A methionine near the C-terminus of bacterial ribonuclease H stood out in the site studied here, with side chains from two helices of a 63-residue minibinder gathered around it. Every effect on binding below was a computational judgement of a predicted structure, and nothing was measured.

Target sequence: MKKISLFCDGSSLGNPGSGGYCAILRFGSTERIVSGGMANATNNQMELLAVIEGLAALKEPCDVTLISDSSYVIKGINEWLDGWKRKNFAKVKNPEMWQRYLDVSKIHKVHGIWVRGHDGHAENEMCDKIAKEEATKIKLMES

Starting binder: VSPARRELRRIFREAGVSLFYPRGRARAARRLRRAFRKHGLPLSEARSDRAVFDALRKYLLAR

Predicted starting complex, target first:
Amino acid sequence: MKKISLFCDGSSLGNPGSGGYCAILRFGSTERIVSGGMANATNNQMELLAVIEGLAALKEPCDVTLISDSSYVIKGINEWLDGWKRKNFAKVKNPEMWQRYLDVSKIHKVHGIWVRGHDGHAENEMCDKIAKEEATKIKLMES
Amino acid sequence: VSPARRELRRIFREAGVSLFYPRGRARAARRLRRAFRKHGLPLSEARSDRAVFDALRKYLLAR
């Protein structure tokens, strides 16, 4: 399996508000950027959407190291998801998004690593910038 | 803000993250098609829900 680094960040202008997300997929010296935006989004939704869309862009099963500053996303993947599945996502926030995560991740190995935001990680800083640019585009669409 | 723009913005905002689900995308696309027709706005003979959302984005970003 290819070993992929996946760097993710999400942002919203208001919570909820105009949202943007960015994922950077890195394999060796090759990078691919996936980004977009959404109206009426929370910060947590954009953080998770970055992961979903990043994984969905992979064309084959991969060994993925996910790097995110979102405790919601990292704890969801590493700690909470098994319990949520057992109760069929009863009373879970964003249940349809997490079910989509399961769909796009099932062929992959995914290991989450939490990083402190704004701590000098170049790829996460690039993701933050792009996510904010995408959120700004959504804001313009809503005005 | 025109009535057309106001309605299209409302549909876009209400859809939110549901656009990632086939059912949510389909529902929003149906609402958008009706709104485009209602307000006499051009919509390419849409072969797909994607074309409707491309038209929406184009319309809302134009001033």

That methionine, M141, met the binder's F12 from helix 1 and R57, L60 and L61 from helix 3. Binder arginines reached the target's terminal E142 and S143, while a binder loop carrying V17, L19, F20 and Y21 covered a second patch around target M38, L49 and M97. Each step made swaps in the working design, the best one found up to that point.

## Step 1: Loop positions 19 and 21

For L19->M + Y21->L, the predicted effect on binding was favorable. L19 had rested on target M38, whereas methionine found no lasting partner. Leucine at 21 gave up the tyrosine's packing and backbone hydrogen bond with target M97, and lay against E96 and R100, whose aliphatic stems may suit it. Neither swap could be credited alone, and both were carried forward.

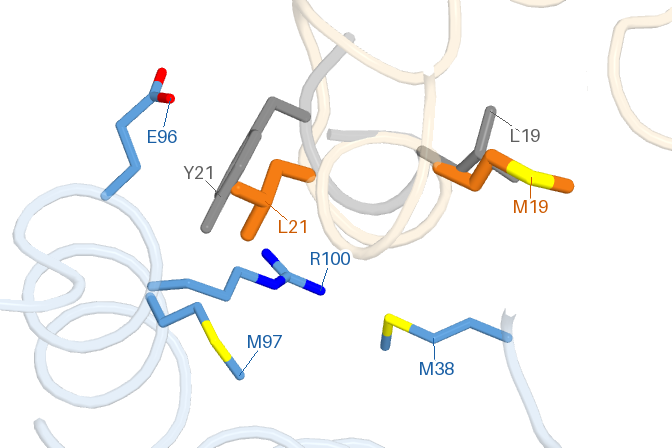
L19->M + Y21->L, with old side chains gray, new ones orange, and target M38, E96, M97 and R100 blue. Throughout, dashed lines are the polar contacts of just the one model drawn; a bond that most other predictions lack is treated as absent in the text.

## Step 2: Along helix 3

Due to R57->M + L61->I, the modelled interaction was undermined. M57 still touched target M141, but I61 left it for K137. Elsewhere, binder R5 lost its hydrogen bond to target S143, and F12 and F20 lost touch with target E142 and G37, respectively, suggesting that the whole binder had shifted. The pair was dropped.

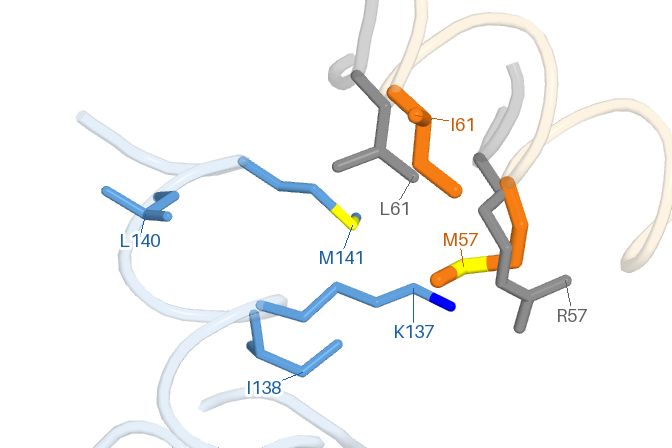
R57->M + L61->I beside target K137, I138, L140 and M141.

## Step 3: Positions 20 and 60

Predicted binding with F20->V + L60->E worsened sharply, and the binder could not be placed reliably. F20 had spanned the target's Y21, G37, M38, L49 and E53, and L60 had leaned on target M141. Valine was perhaps too short for that surface, and glutamate would bring a charge against a nonpolar side chain.

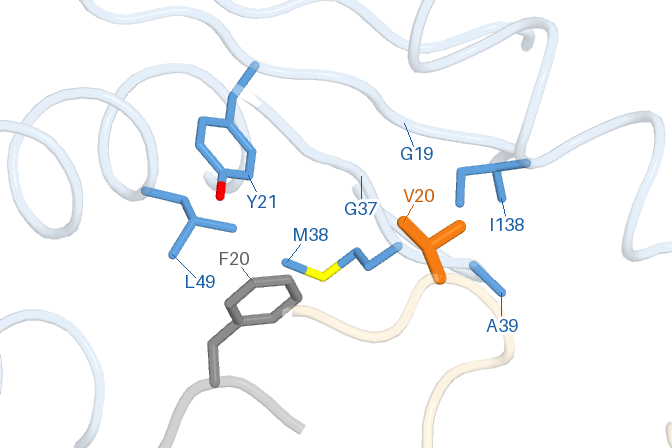
F20->V laid onto the earlier pose, near target Y21, G37, M38 and L49.

## Step 4: Positions 55 and 61

With A55->L + L61->N applied, binding was predicted to be greatly reduced, and no dependable arrangement emerged. A55 had made no stable contact with the target, so leucine there may have disturbed the binder itself. Asparagine put a polar amide where L61 had covered target M141. Either could have been responsible.

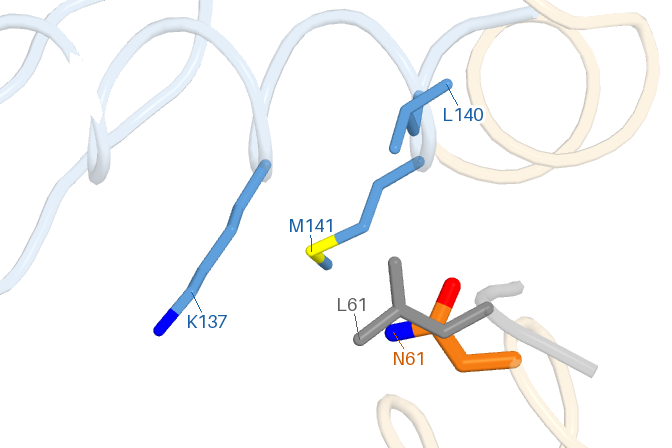
L61->N superimposed on the earlier pose, with target K137, L140 and M141.

## Step 5: Positions 13 and 21

Computationally, the binder carrying R13->F + L21->K bound far less favorably than the working design, and its position was uncertain. R13 had touched target A39 and formed a salt bridge with E142, which phenylalanine cannot make. Lysine at 21 would place a positive charge near target R100, although neighboring E96 might offset it.

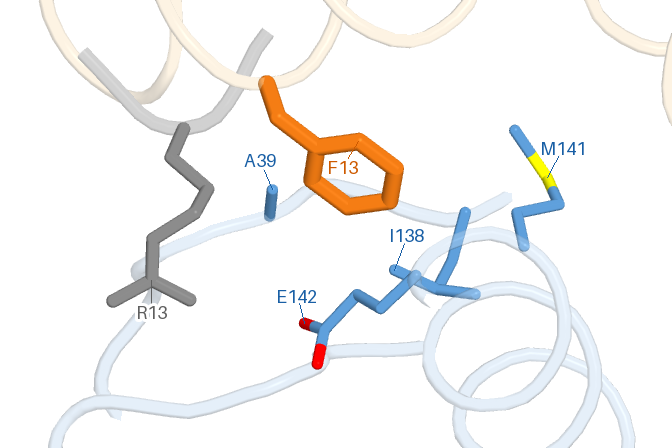
R13->F near target A39, I138, M141 and E142.

## Step 6: Two aromatic side chains

The predicted grip of the R5->F + P22->W variant loosened greatly, leaving no trustworthy model of the complex. Phenylalanine could not replace the hydrogen bond from R5 to the backbone of target S143. P22 had only grazed target R100, but a proline at the start of helix 2 may have helped shape the preceding loop.

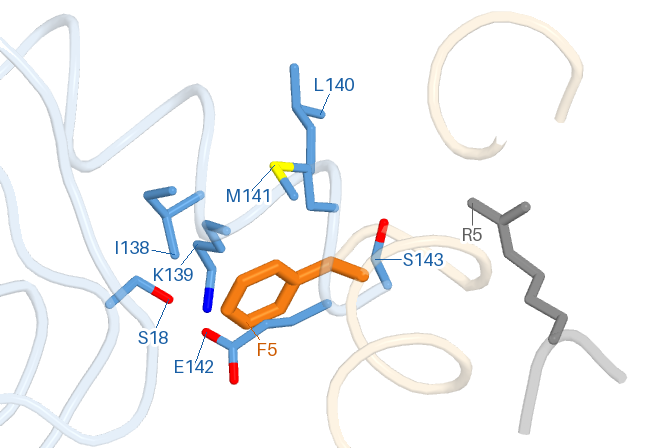
R5->F laid onto the earlier pose, beside target M141, E142 and S143.

## Step 7: Positions 21 and 61

The computed verdict on L21->S + L61->F was strongly unfavorable, with no clear binding mode. Serine was probably too small and polar to cover target E96 and R100 as leucine had. A rigid ring at 61 may also have fitted poorly against target M141, but the two effects could not be separated.

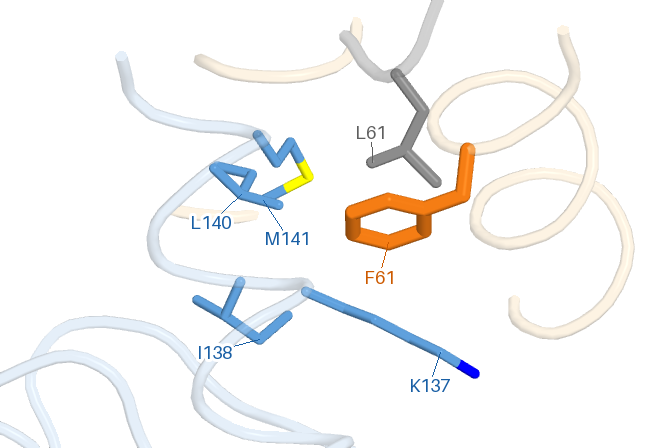
L61->F among target K137, I138, L140 and M141.

## Step 8: Smaller residues at 13 and 21

Due to R13->S + L21->V, the predicted interaction was severely undermined, and its geometry became doubtful. Serine could not preserve the salt bridge to target E142, and valine offered less reach toward target E96 and R100. The working design remained that of step 1.

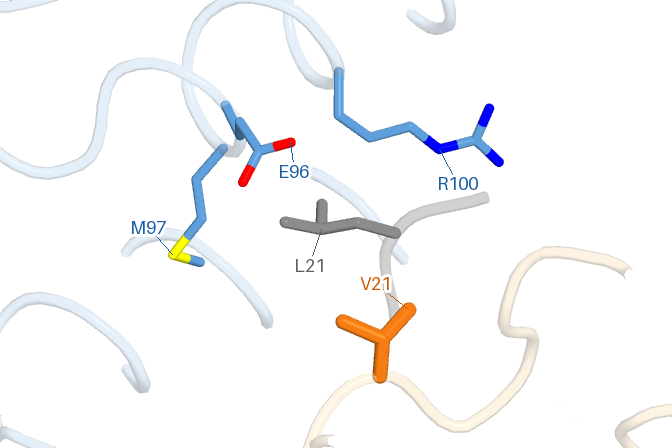
L21->V overlaid on the earlier pose, with target E96, M97 and R100.

## Step 9: The ring at position 12

Modelled binding with F12->W improved. Tryptophan kept the contacts with target A39, I138, M141 and E142, though not M38, and its broader ring plausibly covered this largely nonpolar patch better. Binder R57 gained a salt bridge with target E134 while also nearing the like-charged K137. Binder R13 stopped packing against target E142 but kept its salt bridge, and F20 lost target G37. W12 joined the working design.

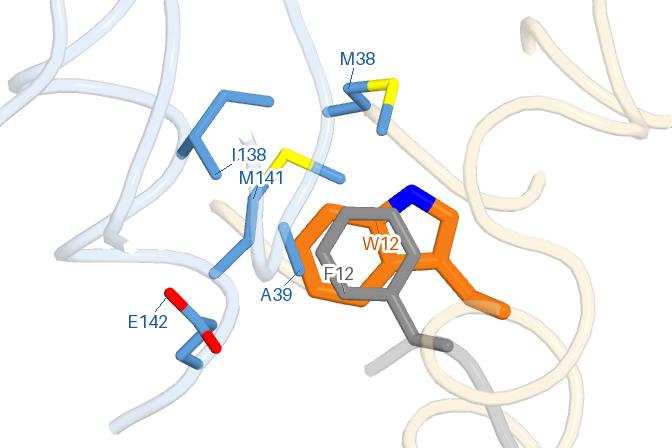
F12->W against target M38, A39, I138, M141 and E142.

## Step 10: Position 13

With R13->V applied, expected binding to the target was reduced. Valine settled against target A39, but the salt bridge with E142 was gone. A small nonpolar contact apparently did not repay the loss of the charge pair, and the working design kept its arginine.

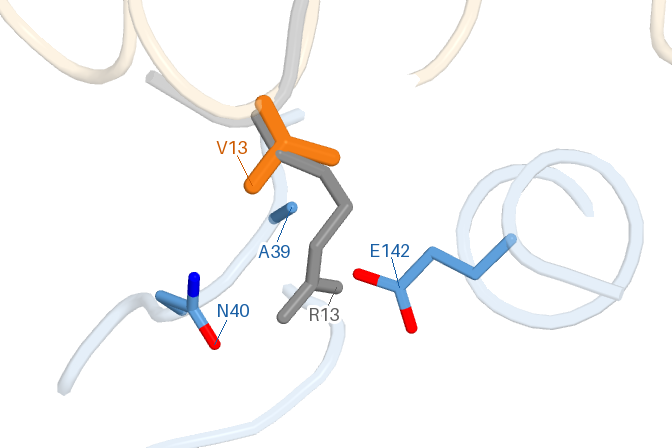
R13->V beside target A39, N40 and E142.

## Step 11: Positions 13 and 17

Computationally, the binder carrying R13->V + V17->L bound more favorably than the working design. V13 again lacked the salt bridge and merely brushed target A39 and N40. Leucine at 17 retained the contacts with target M38 and M97 and extended to Q45.

Because R13->V alone had been a setback, the gain pointed to V17->L, whose extra carbon probably filled the space by the two methionines more completely. Both swaps were carried forward, although leucine was never tried alongside the original arginine.

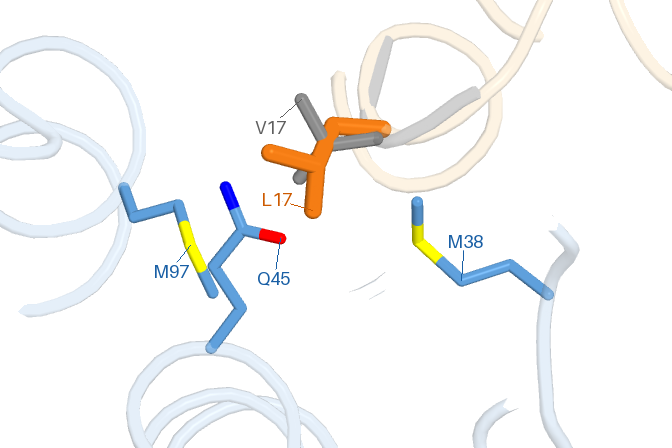
V17->L with target M38, Q45 and M97.

## Step 12: Positions 9 and 16

The computed grip of the R9->K + G16->M variant loosened drastically, and no convincing placement remained. R9 had lain along target E142 and hydrogen-bonded to its backbone, a geometry lysine may not reproduce despite its matching charge. G16 had scarcely met target M38, but glycine permits loop conformations that methionine disfavors.

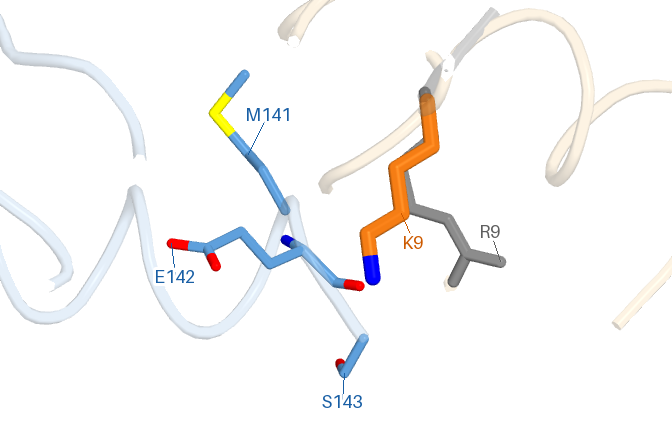
R9->K laid onto the earlier pose, near target M141, E142 and S143.

## Step 13: Positions 20 and 22

For F20->I + P22->V, the prediction was strongly unfavorable. Isoleucine kept target L49 but exchanged the target's Y21, M38 and E53 for M97 and R100. Binder positions 21 and 22 both lost their hold on R100. The loop seemed to have been reseated, through loss of the flat ring, the proline's rigidity, or both.

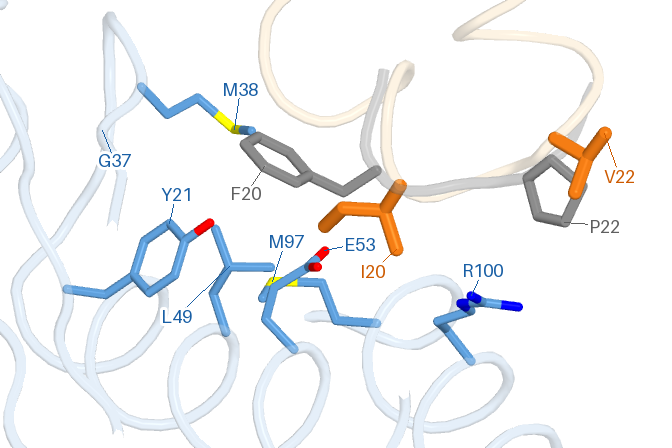
F20->I + P22->V with the target's Y21, M38, L49, E53, M97 and R100.

## Step 14: Positions 12 and 17

Due to W12->I + L17->F, the modelled interaction was badly undermined, and the new contacts could not be read with confidence. Isoleucine offered much less surface than tryptophan to target A39, I138, M141 and E142. Phenylalanine may meanwhile have crowded the space bounded by target M38, Q45 and M97.

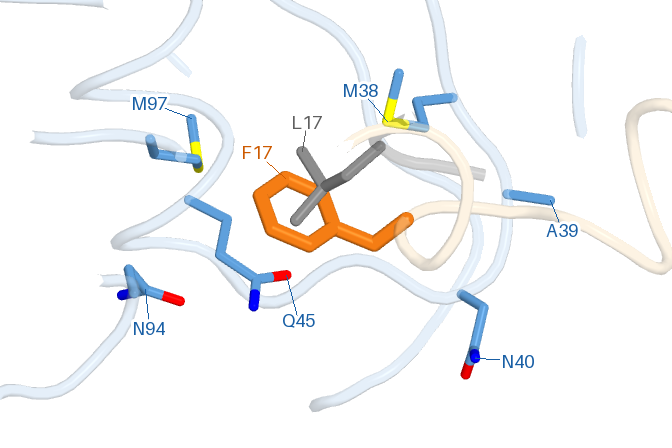
L17->F near target M38, Q45, N94 and M97.

## Step 15: Along helix 1

Predicted binding with R9->S + W12->M worsened greatly, with no reliable orientation for the binder. Serine was presumably too short to reach the backbone of target E142. Methionine, though nonpolar, lacked the broad, rigid face that W12 had presented to target I138 and M141.

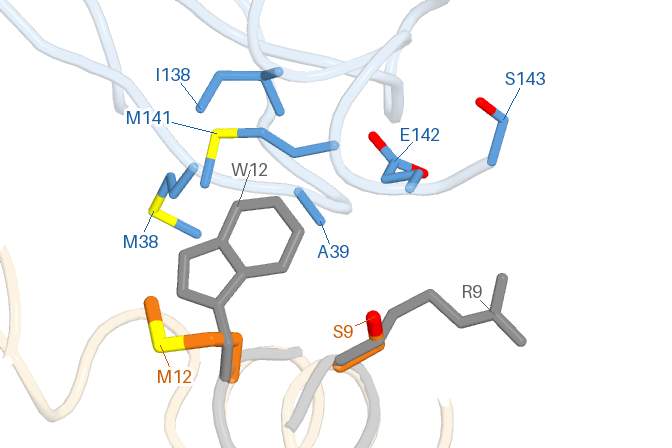
R9->S + W12->M superimposed on the earlier pose, with target A39, I138, M141 and E142.

## Step 16: A hydroxyl at position 17

With L17->T applied, binding was expected to fall steeply, and the complex lost any well-defined arrangement. This lone swap isolated the importance of position 17. Threonine is shorter and more polar than leucine, so it probably left target M38 and M97 poorly covered while bringing a hydroxyl into greasy surroundings.

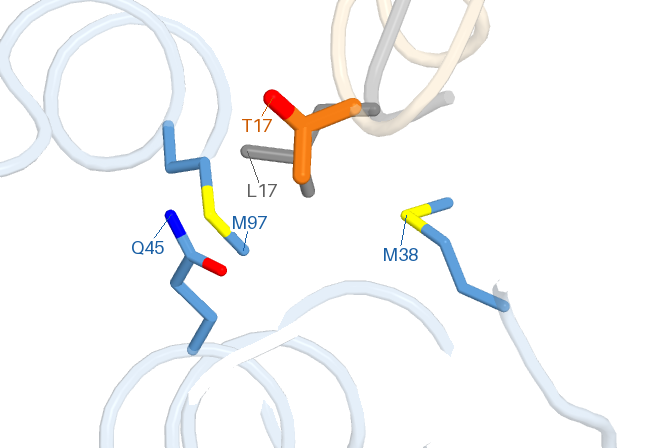
L17->T beside target M38, Q45 and M97.

## Step 17: Positions 17 and 22

Computationally, the binder carrying L17->W + P22->Q bound much less favorably than the working design. Tryptophan added target A41 and M46 to leucine's partners, while Q22 only skimmed target R100. Binder R9 gained packing and a backbone hydrogen bond with target M141, and L21 moved from target R100 to M97. However, W12 lost target E142 and R57 lost target M141. The bulky ring may have won its contacts by displacing others, though the missing proline could also have mattered.

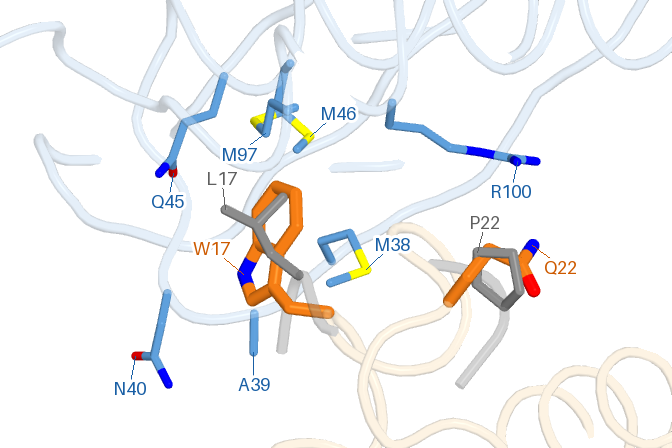
L17->W + P22->Q among target M38, Q45, M46, M97 and R100.

## Step 18: Positions 17 and 61

The modelled grip of the L17->V + L61->Q variant loosened greatly. Valine fell short of target Q45, as it had before step 11, and glutamine kept target M141 but not K137. Binder P22 left target R100, and R57 lost both its salt bridge with target E134 and its unfavorable approach to K137. Thinner packing on both patches was a likely cause, and neither swap was kept.

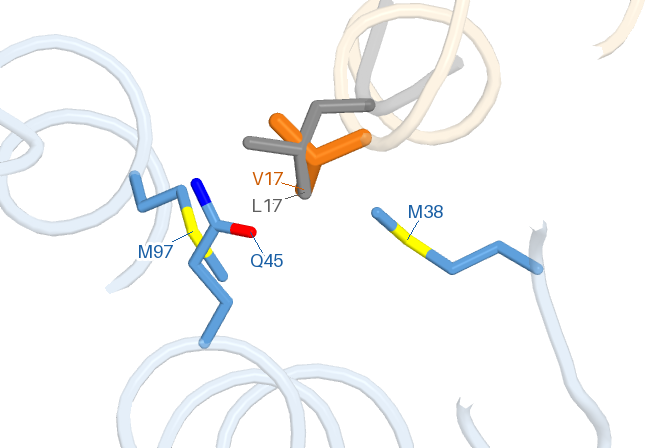
L17->V with target M38, Q45 and M97.

## What the target asked of a binder

The best design overall came from step 11: VSPARRELRRIWVEAGLSMFLPRGRARAARRLRRAFRKHGLPLSEARSDRAVFDALRKYLLAR

It carried F12->W + R13->V + V17->L + L19->M + Y21->L and was predicted to bind far better than the starting binder, through a confidently modelled interface.

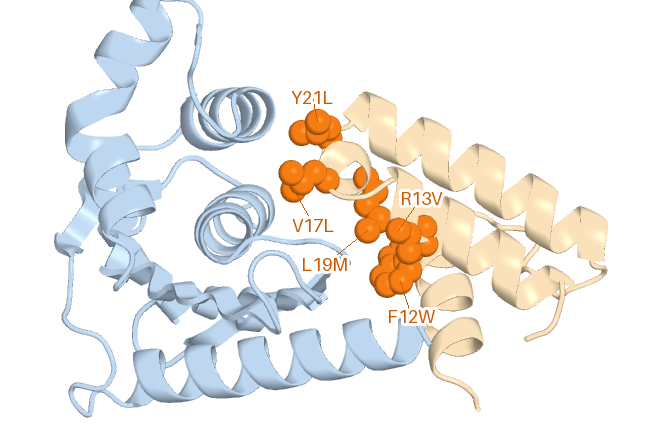
The final complex, with the target pale blue, the binder pale orange, and side chains that differ from the start as orange spheres.

The predictions favored closely fitted nonpolar side chains on two patches. On the target's I138 and M141 patch, they preferred tryptophan at binder position 12, supported by leucines at 60 and 61. Around target M38, L49 and M97, they preferred leucine at 17, accompanied by the ring of F20, with L21 and P22 against target R100. At the rim, binder R5, R9 and R63 hydrogen-bonded to the target's last two residues, and R57 paired with target E134. M19 and V13 came along with other swaps and showed no benefit of their own.

The models argued against shorter, polar or aromatic residues at 17, removal of the rings at 12 and 20, polar replacements for the interface leucines, and loss of P22 or the rim arginines tested. Most of these cautions came from paired swaps, so the firmest predicted preferences were tryptophan at 12 and leucine at 17.